Scientist: The binder covers a patch of the arsenate reductase ArsC from a Rhodothermales bacterium, mainly a loop bearing a tryptophan and the helix beside it.

The target sequence is: MPNPTVLFVCTHNSARSQLAEALLRHDHGDRFESFSAGTEETRVKPEALTVLEEIGVDTSPLFSKTVDRFVEEPADYVITVCDAAGEACPWLPARVKLVHHGFEDPSNETSSPEARVEAFRKTRDEIRGWLEETFSGEVPQL

The starting design, a 66-residue minibinder, is: QTIEEYIKQMRDYYKQQIKEKSKKLEKSNGDGKEAKKEYKKYKKELEKLFEKQSKLFERKLKKQQQ

Backbone model:
């Protein structure tokens, strides 16, 4: 039986959804197939790559992509990770469940390069903790 | 699911998001000038997203129905 699919979505697919995709694949890829997408095609932020690589996560499959494919072939679980309080957060169909669990955009940190990387590191750790709570078992706790 | 069912689900989702935004703004700063501006911007962004996604859904799912 193929693994259930999990799609992480934000507007730009450059930071939070990329972090979530990579972390789920790294920690739980034996049980889930992980993807990310956005409503706009952009680029993966360098800081996202940096903070993943510093903990040994493979970043080679990461690239920014749009949701087009997932309209035709919905993922089993769709998780929108944008901060709905300040951002328009897209809807997509899901075969099993659509859930929103937002994280603050670490790209908002602009005071220094070091502060920005630390914001990405914090967001990475927050995402990883939530993924562990949610996906550590056979059935996602959503 | 039909294209029409997806469009309805998406519309209902965005309407609920706009409603929750209005509620949050009332709790934080009432009906002030800044709250109205933030609400209008948020609503406009969601309406644009709805139109963009509706066109995408129609384009992709009509191809499947051939």
């Amino acid at each position: 039986m193929p693994n259930p699919t999990v799609l992480f979505v934000c507007t730009h697919n450059s930071a939070r959804s990329q972090l979530a995709e990579a972390l789920l694949r790294h920690d739980h890829g034996d049980r889930f197939e992980s993807f990310s997408a956005g409503t706009e095609e952009t680029r993966v932020k360098p800081e996202a790559l940096t903070v993943l690589e510093e903990i040994g996560v493979d970043t080679s499959p990461l690239f920014s992509k749009t949701v087009d494919r997932f309209v035709e072939e919905p993922a089993d679980y769709v998780i929108t990770v944008c901060d709905a309080a300040g951002e328009a957060c897209p809807w997509l169909p899901a075969r099993v469940k659509l859930v929103h669990h937002g994280f603050e955009d670490p790209s908002n940190e602009t005071s220094s390069p070091e502060a920005r990387v630390e914001a990405f590191r914090k967001t990475r750790d927050e995402i990883r903790g939530w993924l562990e709570e949610t996906f550590s078992g056979e059935v996602p706790q959503l | 699911q039909t294209i029409e069912e997806y469009i309805k689900q998406m519309r209902d989702y965005y309407k609920q998001q706009i409603k929750e935004k209005s509620k949050k703004l009332e709790k934080s700063n009432g009906d002030g000038k800044e709250a109205k501006k933030e609400y209008k911007k948020y609503k406009k962004e969601l309406e644009k997203l709805f139109e963009k996604q509706s066109k995408l859904f129609e384009r992709k799912l009509k191809k499947q129905q051939q």

Colleague: Both binder helices meet the target's Trp91, and the second also lies against its Asp68, Val71 and Glu72. All structures and binding effects here are predictions, so experiments might show otherwise.

Scientist: The first trial is K15Y/Q64A. Binder Lys15 has no steady contact, while Gln64 hydrogen-bonds to the backbone of target Glu72. Does this cost us any binding?

Colleague: Yes, a great deal is predicted to be lost, and the binder cannot be placed reliably. The missing bond may matter, but so may the new tyrosine.

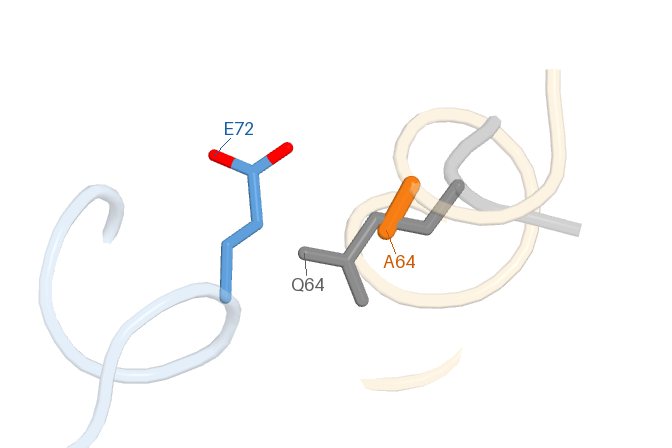
Q64A beside target Glu72, laid onto the earlier pose, with the old side chain gray, the new one orange and the target blue. Throughout, dashed lines are the polar contacts of just the one model drawn; the text counts only contacts that most of the models share.

Scientist: Would Y14Q/Y42Q/Q53R hurt the starting design? Binder Tyr14 rests on target Pro90 and Trp91, and both it and Gln53 bond to Trp91's backbone. Binder Tyr42 grazes target Ala84, Glu87 and Ala88.

Colleague: Yes, it's predicted to hurt badly, leaving no convincing bound arrangement. Changing two partners of that backbone at once plausibly loosens the hold on the loop.

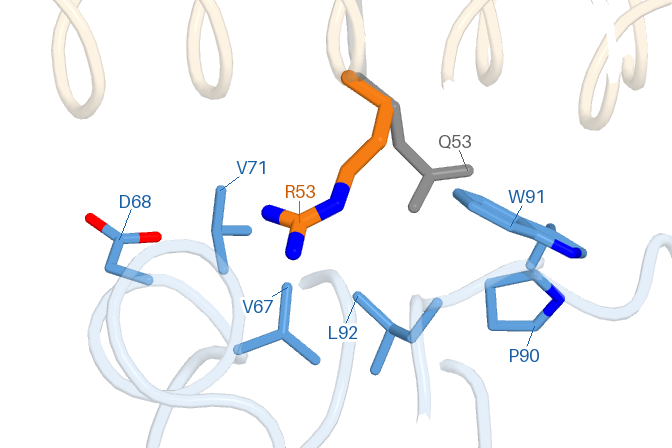
Q53R on the earlier pose, near target Val67, Val71, Trp91 and Leu92.

Scientist: Evaluate E4L/K24R/Y42F. Binder Glu4 has no steady contact, Lys24 brushes target Ala85, and Tyr42 skims the same loop.

Colleague: Predicted affinity increases, making this the running best. Binder Arg24 bonds to the backbone of target Ala84 and rests on Ala85, while Phe42 settles against target Glu87 and Ala88. Binder Gln17 gains contact with target Cys89, Phe57 leaves target Pro93, and Leu4 has no steady partner. Arginine's reach and a ring without a hydroxyl may fit this loop better, though neither is tested alone.

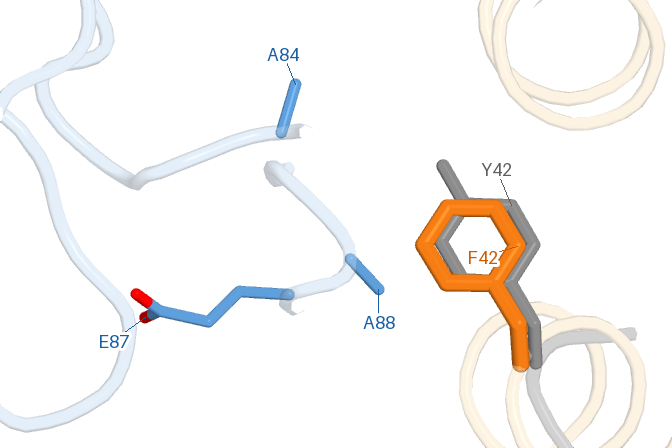
Y42F beside target Ala84, Glu87 and Ala88.

Scientist: With those three carried forward, does Q9M/L56A cost anything? Binder Gln9 lies against target Trp91, and Leu56 against target Asp68 and Val71.

Colleague: Yes, predicted binding falls steeply. Met9 only brushes the tryptophan and Ala56 has no steady contact. Binder Arg24 gains a salt bridge to target Asp83, but Phe42 and Leu49 lose some loop packing. Alanine is probably too short to reach the target helix.

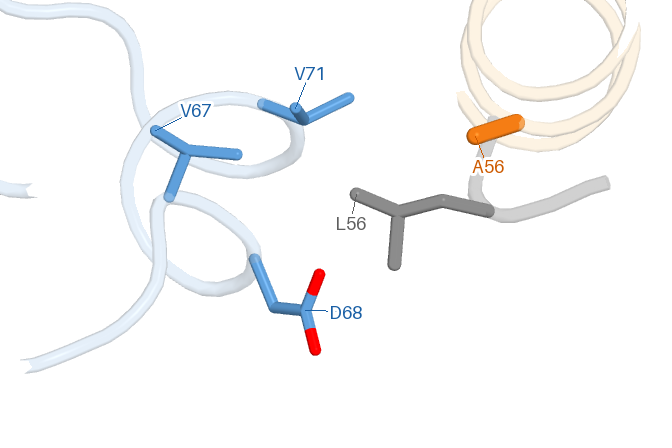
L56A opposite target Val67, Asp68 and Val71.

Scientist: Would Y13S/Y14R/Q53F hurt? In the running best, binder Tyr13 bonds to target Thr80 and touches Trp91 and Leu98, while binder Tyr14 and Gln53 hold the tryptophan's backbone.

Colleague: Yes, it should hurt severely, and no reliable complex emerges. The first helix gives up two aromatic rings, and phenylalanine's side chain cannot make glutamine's bond, so the loop likely loses support from both helices.

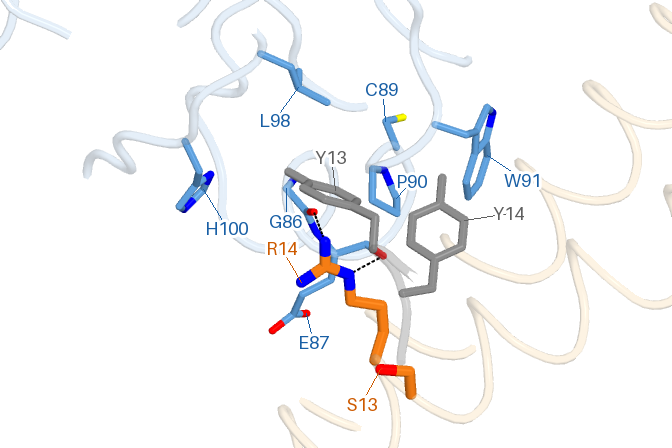
Y14R and Y13S near target Pro90, Trp91, Leu98 and His100.

Scientist: What does M10S/L56A do to affinity? Binder Met10 sits against target Trp91, and Leu56 against the target helix.

Colleague: Computed affinity drops sharply, with no dependable placement of the binder. Both replacements shrink hydrophobic side chains, which probably weakens two separate parts of the interface.

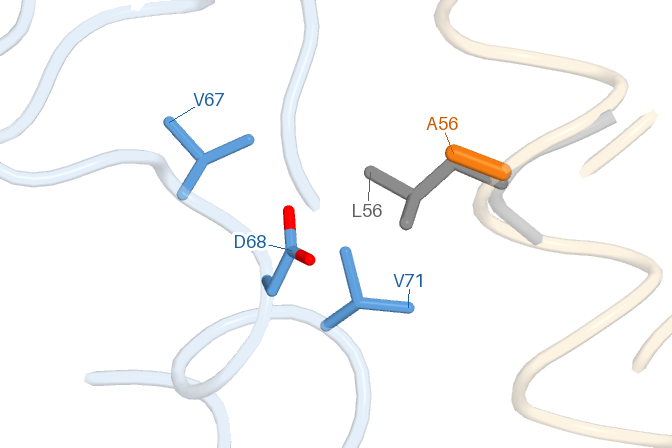
L56A on the earlier pose, with target Val67, Asp68 and Val71.

Scientist: Does L46M/Q53I cost us binding? On the binder's second helix, Leu46 touches target Ala88 and Gln53 bonds to the backbone of target Trp91.

Colleague: Yes, the predicted loss is large. Met46 keeps the alanine contact, but Ile53 only grazes target Val71, Trp91 and Leu92, and binder Tyr13, Tyr14 and Gln17 all lose some contact. A branched, nonpolar residue at 53 may shift how the loop sits.

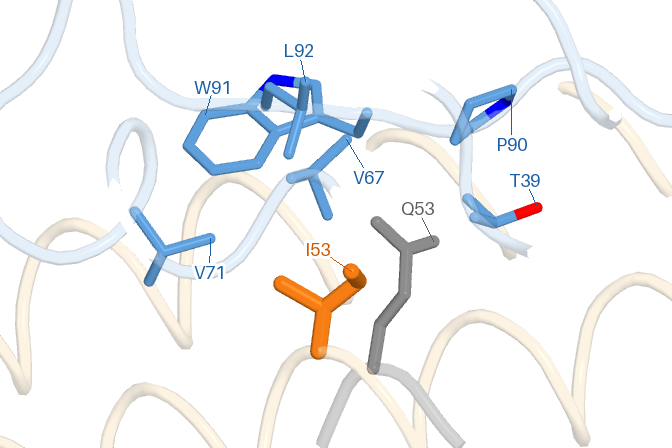
Q53I among target Val71, Pro90, Trp91 and Leu92.

Scientist: Would K52R/Q53N hurt how the binder sticks? Its Lys52 and Gln53 bond to the backbones of target Thr39 and Trp91, respectively.

Colleague: Yes, it's expected to hurt a lot. Asn53 keeps the backbone bond, while Arg52 switches to a salt bridge with target Asp68. Binder Lys60 and Leu61 lose packing on the target helix, although Lys60 gains a bond to target Glu72's backbone. The new polar contacts may come at the expense of a close fit.

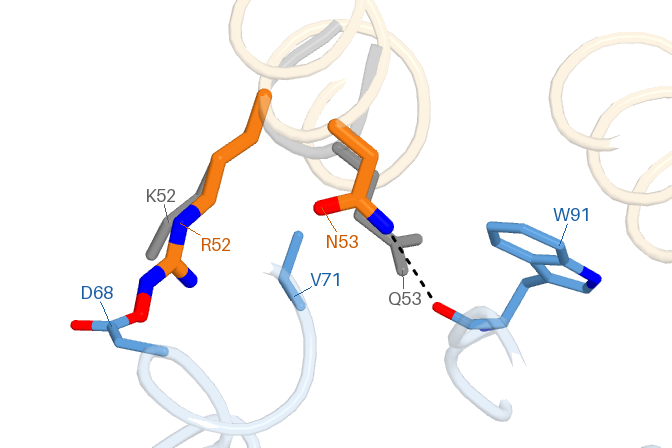
Q53N and K52R with target Asp68, Val71 and Trp91, the old binder laid onto the new pose.

Scientist: Evaluate Y13D/L46M. Binder Tyr13 contacts target Thr80, Trp91 and Leu98, and Leu46 contacts target Ala88.

Colleague: Modelled affinity increases, and this becomes the running best. Asp13 still touches target Trp91 and now hydrogen-bonds to His100 on a target strand, as does binder Gln17. Met46 stays on target Ala88, while binder Gln53 loses its backbone bond, so that bond seems dispensable. A short carboxylate suits a histidine donor and may explain the gain, but methionine could contribute.

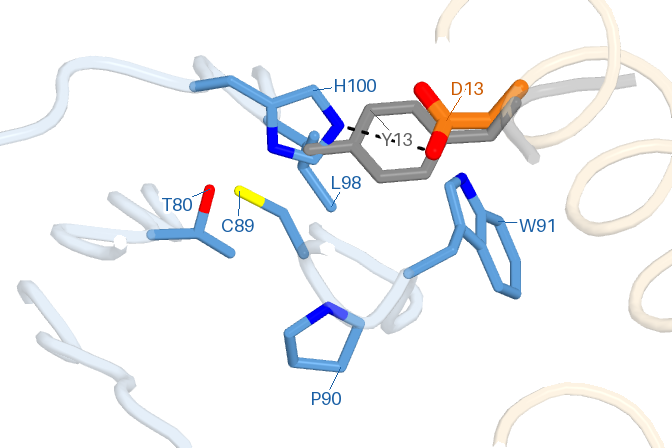
Y13D near target Thr80, Trp91, Leu98 and His100.

Scientist: Keeping that pair too, does Q9M/Q53I cost anything? Binder Gln9 rests on target Trp91, and Gln53 now just skims target Thr39, Val67, Trp91 and Leu92.

Colleague: Yes, much predicted binding is lost. Ile53 nestles against target Val71 and Leu92, but Met9 has no steady contact. Binder Gln17 releases target His100, and Lys60 and Leu61 lose some contact with the target helix. The added packing apparently fails to offset those losses.

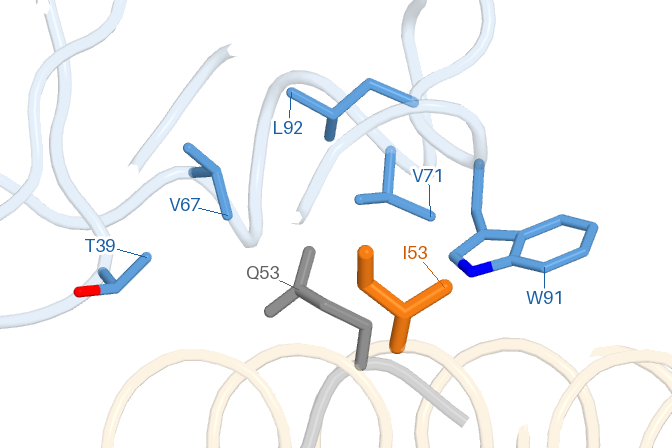
Q53I with target Thr39, Val67, Val71, Trp91 and Leu92.

Scientist: Would M10S/L56A hurt this running best? Binder Met10 still touches target Trp91, and Leu56 target Asp68 and Val71.

Colleague: Yes, it's predicted to hurt greatly, again with no trustworthy bound structure. The histidine bonds seem unable to make up for trimming these side chains.

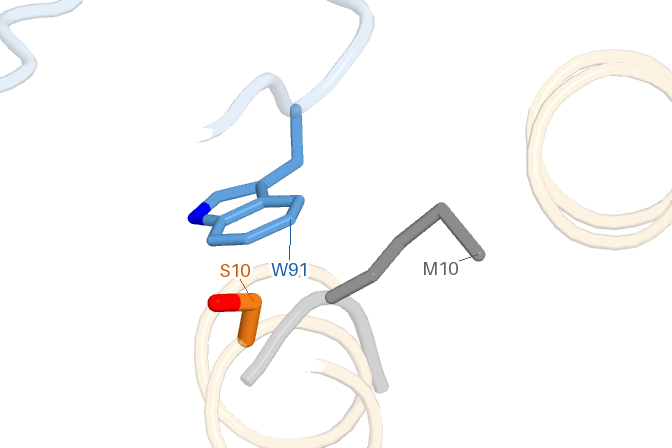
M10S beside target Trp91, laid onto the earlier pose.

Scientist: How does D13V/F42Y/K52L affect affinity? Binder Asp13 engages target Trp91 and His100, Phe42 lies on target Glu87 and Ala88, and Lys52 bonds to target Thr39's backbone.

Colleague: Expected affinity plunges, and the binder's position becomes uncertain. Valine and leucine side chains cannot hydrogen-bond, which is a plausible cause, though the restored hydroxyl at 42 may share the blame.

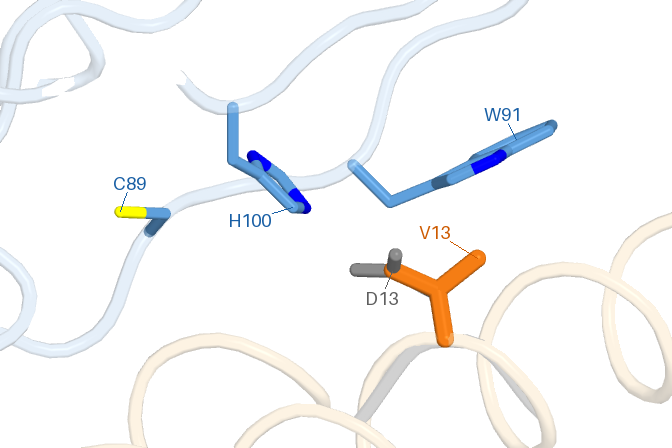
D13V on the earlier pose, near target Cys89, Trp91 and His100.

Scientist: Is there a cost to Q9M/M10S/L56A? Binder Gln9 and Met10 both touch target Trp91, and Leu56 meets the target helix.

Colleague: Yes, a heavy one in predicted binding, with no clear docking arrangement. Methionine at 9 apparently cannot replace the bulk removed at 10 and 56.

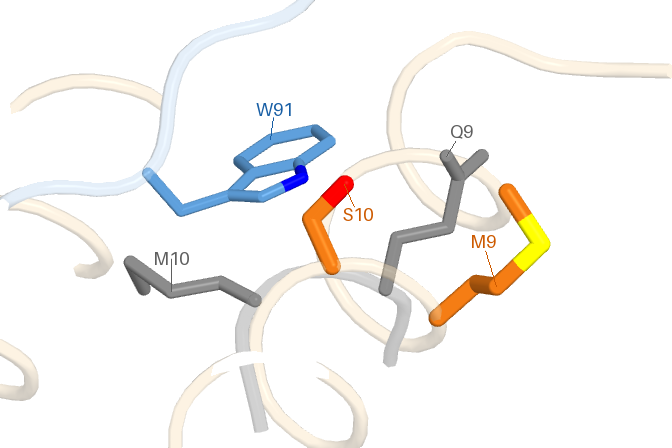
M10S and Q9M on the earlier pose, beside target Trp91.

Scientist: Would Y6E/D13N hurt? Binder Tyr6 lies against target Trp91 and Pro93, and Asp13 bonds to target His100.

Colleague: Yes, it's predicted to hurt, though less than the other losses so far. Glu6 keeps the tyrosine's partners and Asn13 touches the tryptophan, but neither Asn13 nor binder Gln17 bonds to the histidine. New contacts, including a salt bridge from binder Lys63 to target Glu72, don't compensate. The charge at 13, the ring at 6, or both may matter.

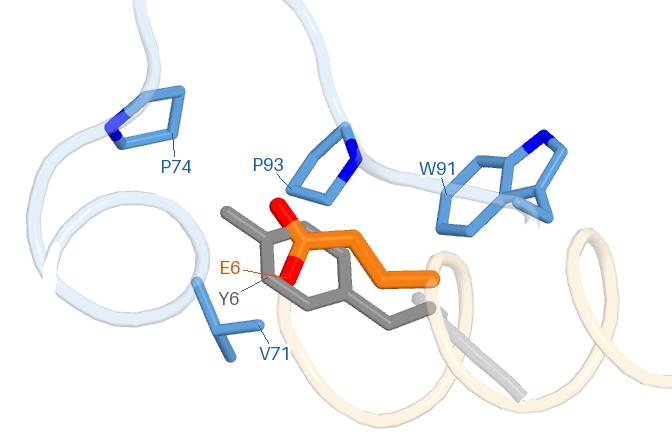
Y6E near target Val71, Pro74, Trp91 and Pro93.

Scientist: Evaluate D13N/Q53I/K63R. Binder Asp13 holds target His100, Gln53 lightly touches the area around target Trp91, and Lys63 has no steady partner.

Colleague: Computed affinity decreases greatly, and no binding position is credible. The replacements at 13 and 53 both appear in earlier losses, making them suspects, but no contacts are available to confirm that.

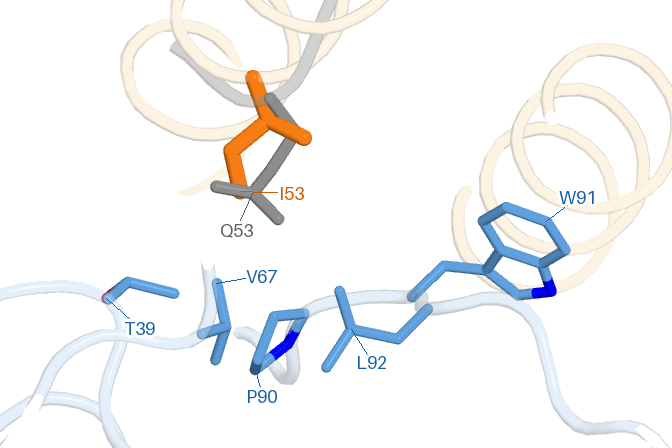
Q53I on the earlier pose, among target Thr39, Val67, Trp91 and Leu92.

Scientist: Does Q9M/M10S cost us binding? Both original binder residues sit against target Trp91.

Colleague: Yes, the modelled loss is severe, and the binder finds no reliable seat. Its Leu56 is intact this time, so disturbing these neighbours of the tryptophan appears to be enough.

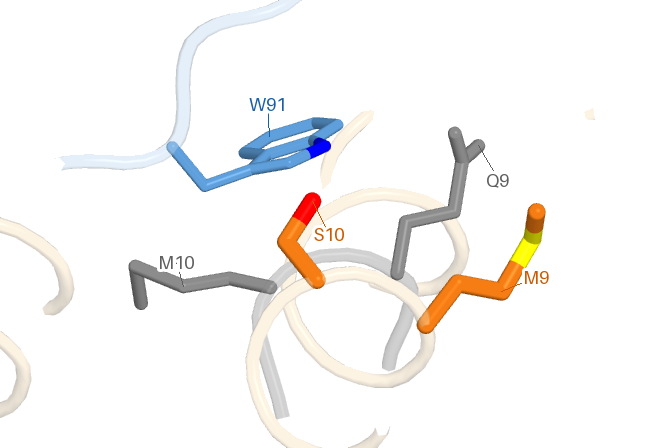
M10S and Q9M next to target Trp91, overlaid on the earlier pose.

Scientist: Would Q9M/L49I/F57Y hurt? Binder Gln9 touches target Trp91, Leu49 target Ala88 and Pro90, and Phe57 target Val71 and Trp91.

Colleague: Yes, it's expected to hurt badly. Met9 and Ile49 keep those partners, but Tyr57 trades packing against the tryptophan for a bond to its backbone. Binder Gln53 bonds there too, while Tyr14 loses its hold on that residue and Gln17 releases target His100. The added hydroxyl may rearrange the bonding at the first helix's expense.

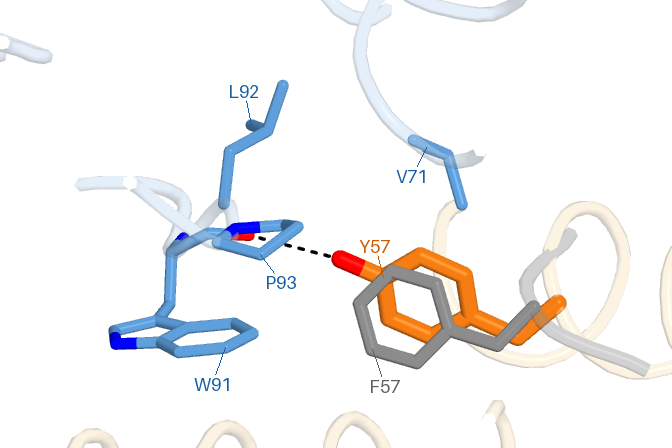
F57Y with target Val71, Trp91, Leu92 and Pro93.

Scientist: What is the effect of Q17L/L56H? Binder Gln17 bonds to target His100 and the backbone of Cys89, while Leu56 lies on target Asp68 and Val71.

Colleague: Predicted affinity falls a long way, leaving the complex ill-defined. Leucine cannot make the amide's bonds, and the more polar histidine may suit the valine poorly. Either could be responsible.

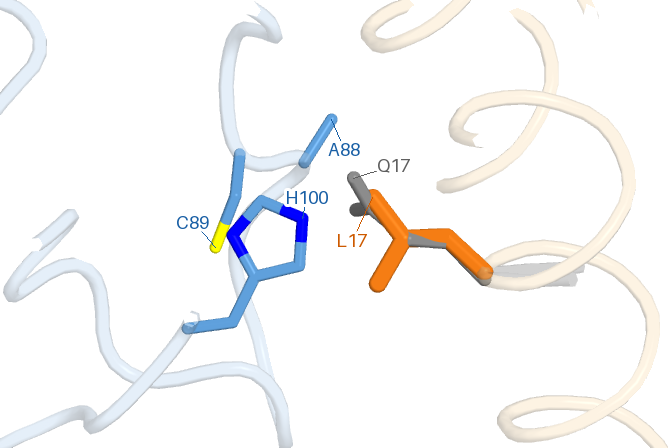
Q17L on the earlier pose, near target Ala88, Cys89 and His100.

Scientist: Which design is best overall?

Colleague: The one carrying E4L/Y13D/K24R/Y42F/L46M, which is predicted to bind far better than the start, with a confidently modelled interface.

Its sequence is: QTILEYIKQMRDDYKQQIKEKSKRLEKSNGDGKEAKKEYKKFKKEMEKLFEKQSKLFERKLKKQQQ

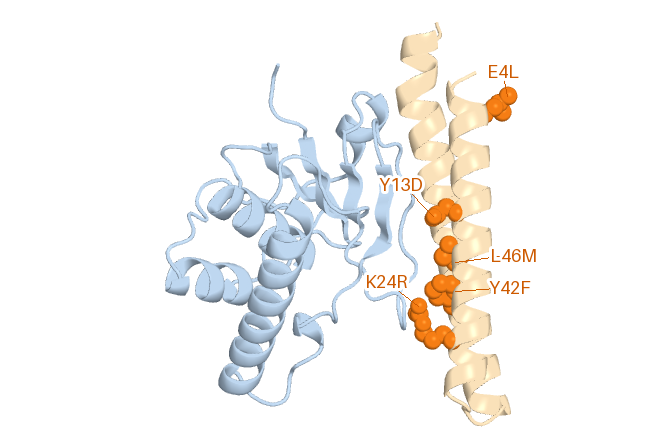
The whole final complex, with the target pale blue, the binder pale orange and the side chains that differ from the start as orange spheres.

Scientist: So what does this target want from a binder?

Colleague: The predictions favor surrounding target Trp91 with the binder's aromatic Tyr6, Tyr14 and Phe57, along with Gln9 and Met10. Next to that cluster they favor polar partners for target His100: a short acid at binder position 13 and an amide at 17. Along the target loop from Ala84 to Pro90, the binder's long, basic Lys21 and Arg24 bond to backbone, while hydrophobic Phe42, Met46 and Leu49 supply packing.

Against the target helix, they favor the binder's leucines at 56 and 61 on target Val71, with basic Arg59 and Lys60 by the acidic Asp68 and Glu72 of that helix. Binder Lys52 reaches the backbone of target Thr39.

They disfavor shrinking binder Met10 or Leu56, putting methionine at 9, or removing the hydrogen-bonding groups at 13 and 17. Every design replacing binder Tyr14 or Gln53 also fares far worse, even though Gln53 ends up with little contact. Because the replacements all come in groups, these preferences are inferences, but a new bond or salt bridge repeatedly fails to help predicted binding when existing packing is given up for it.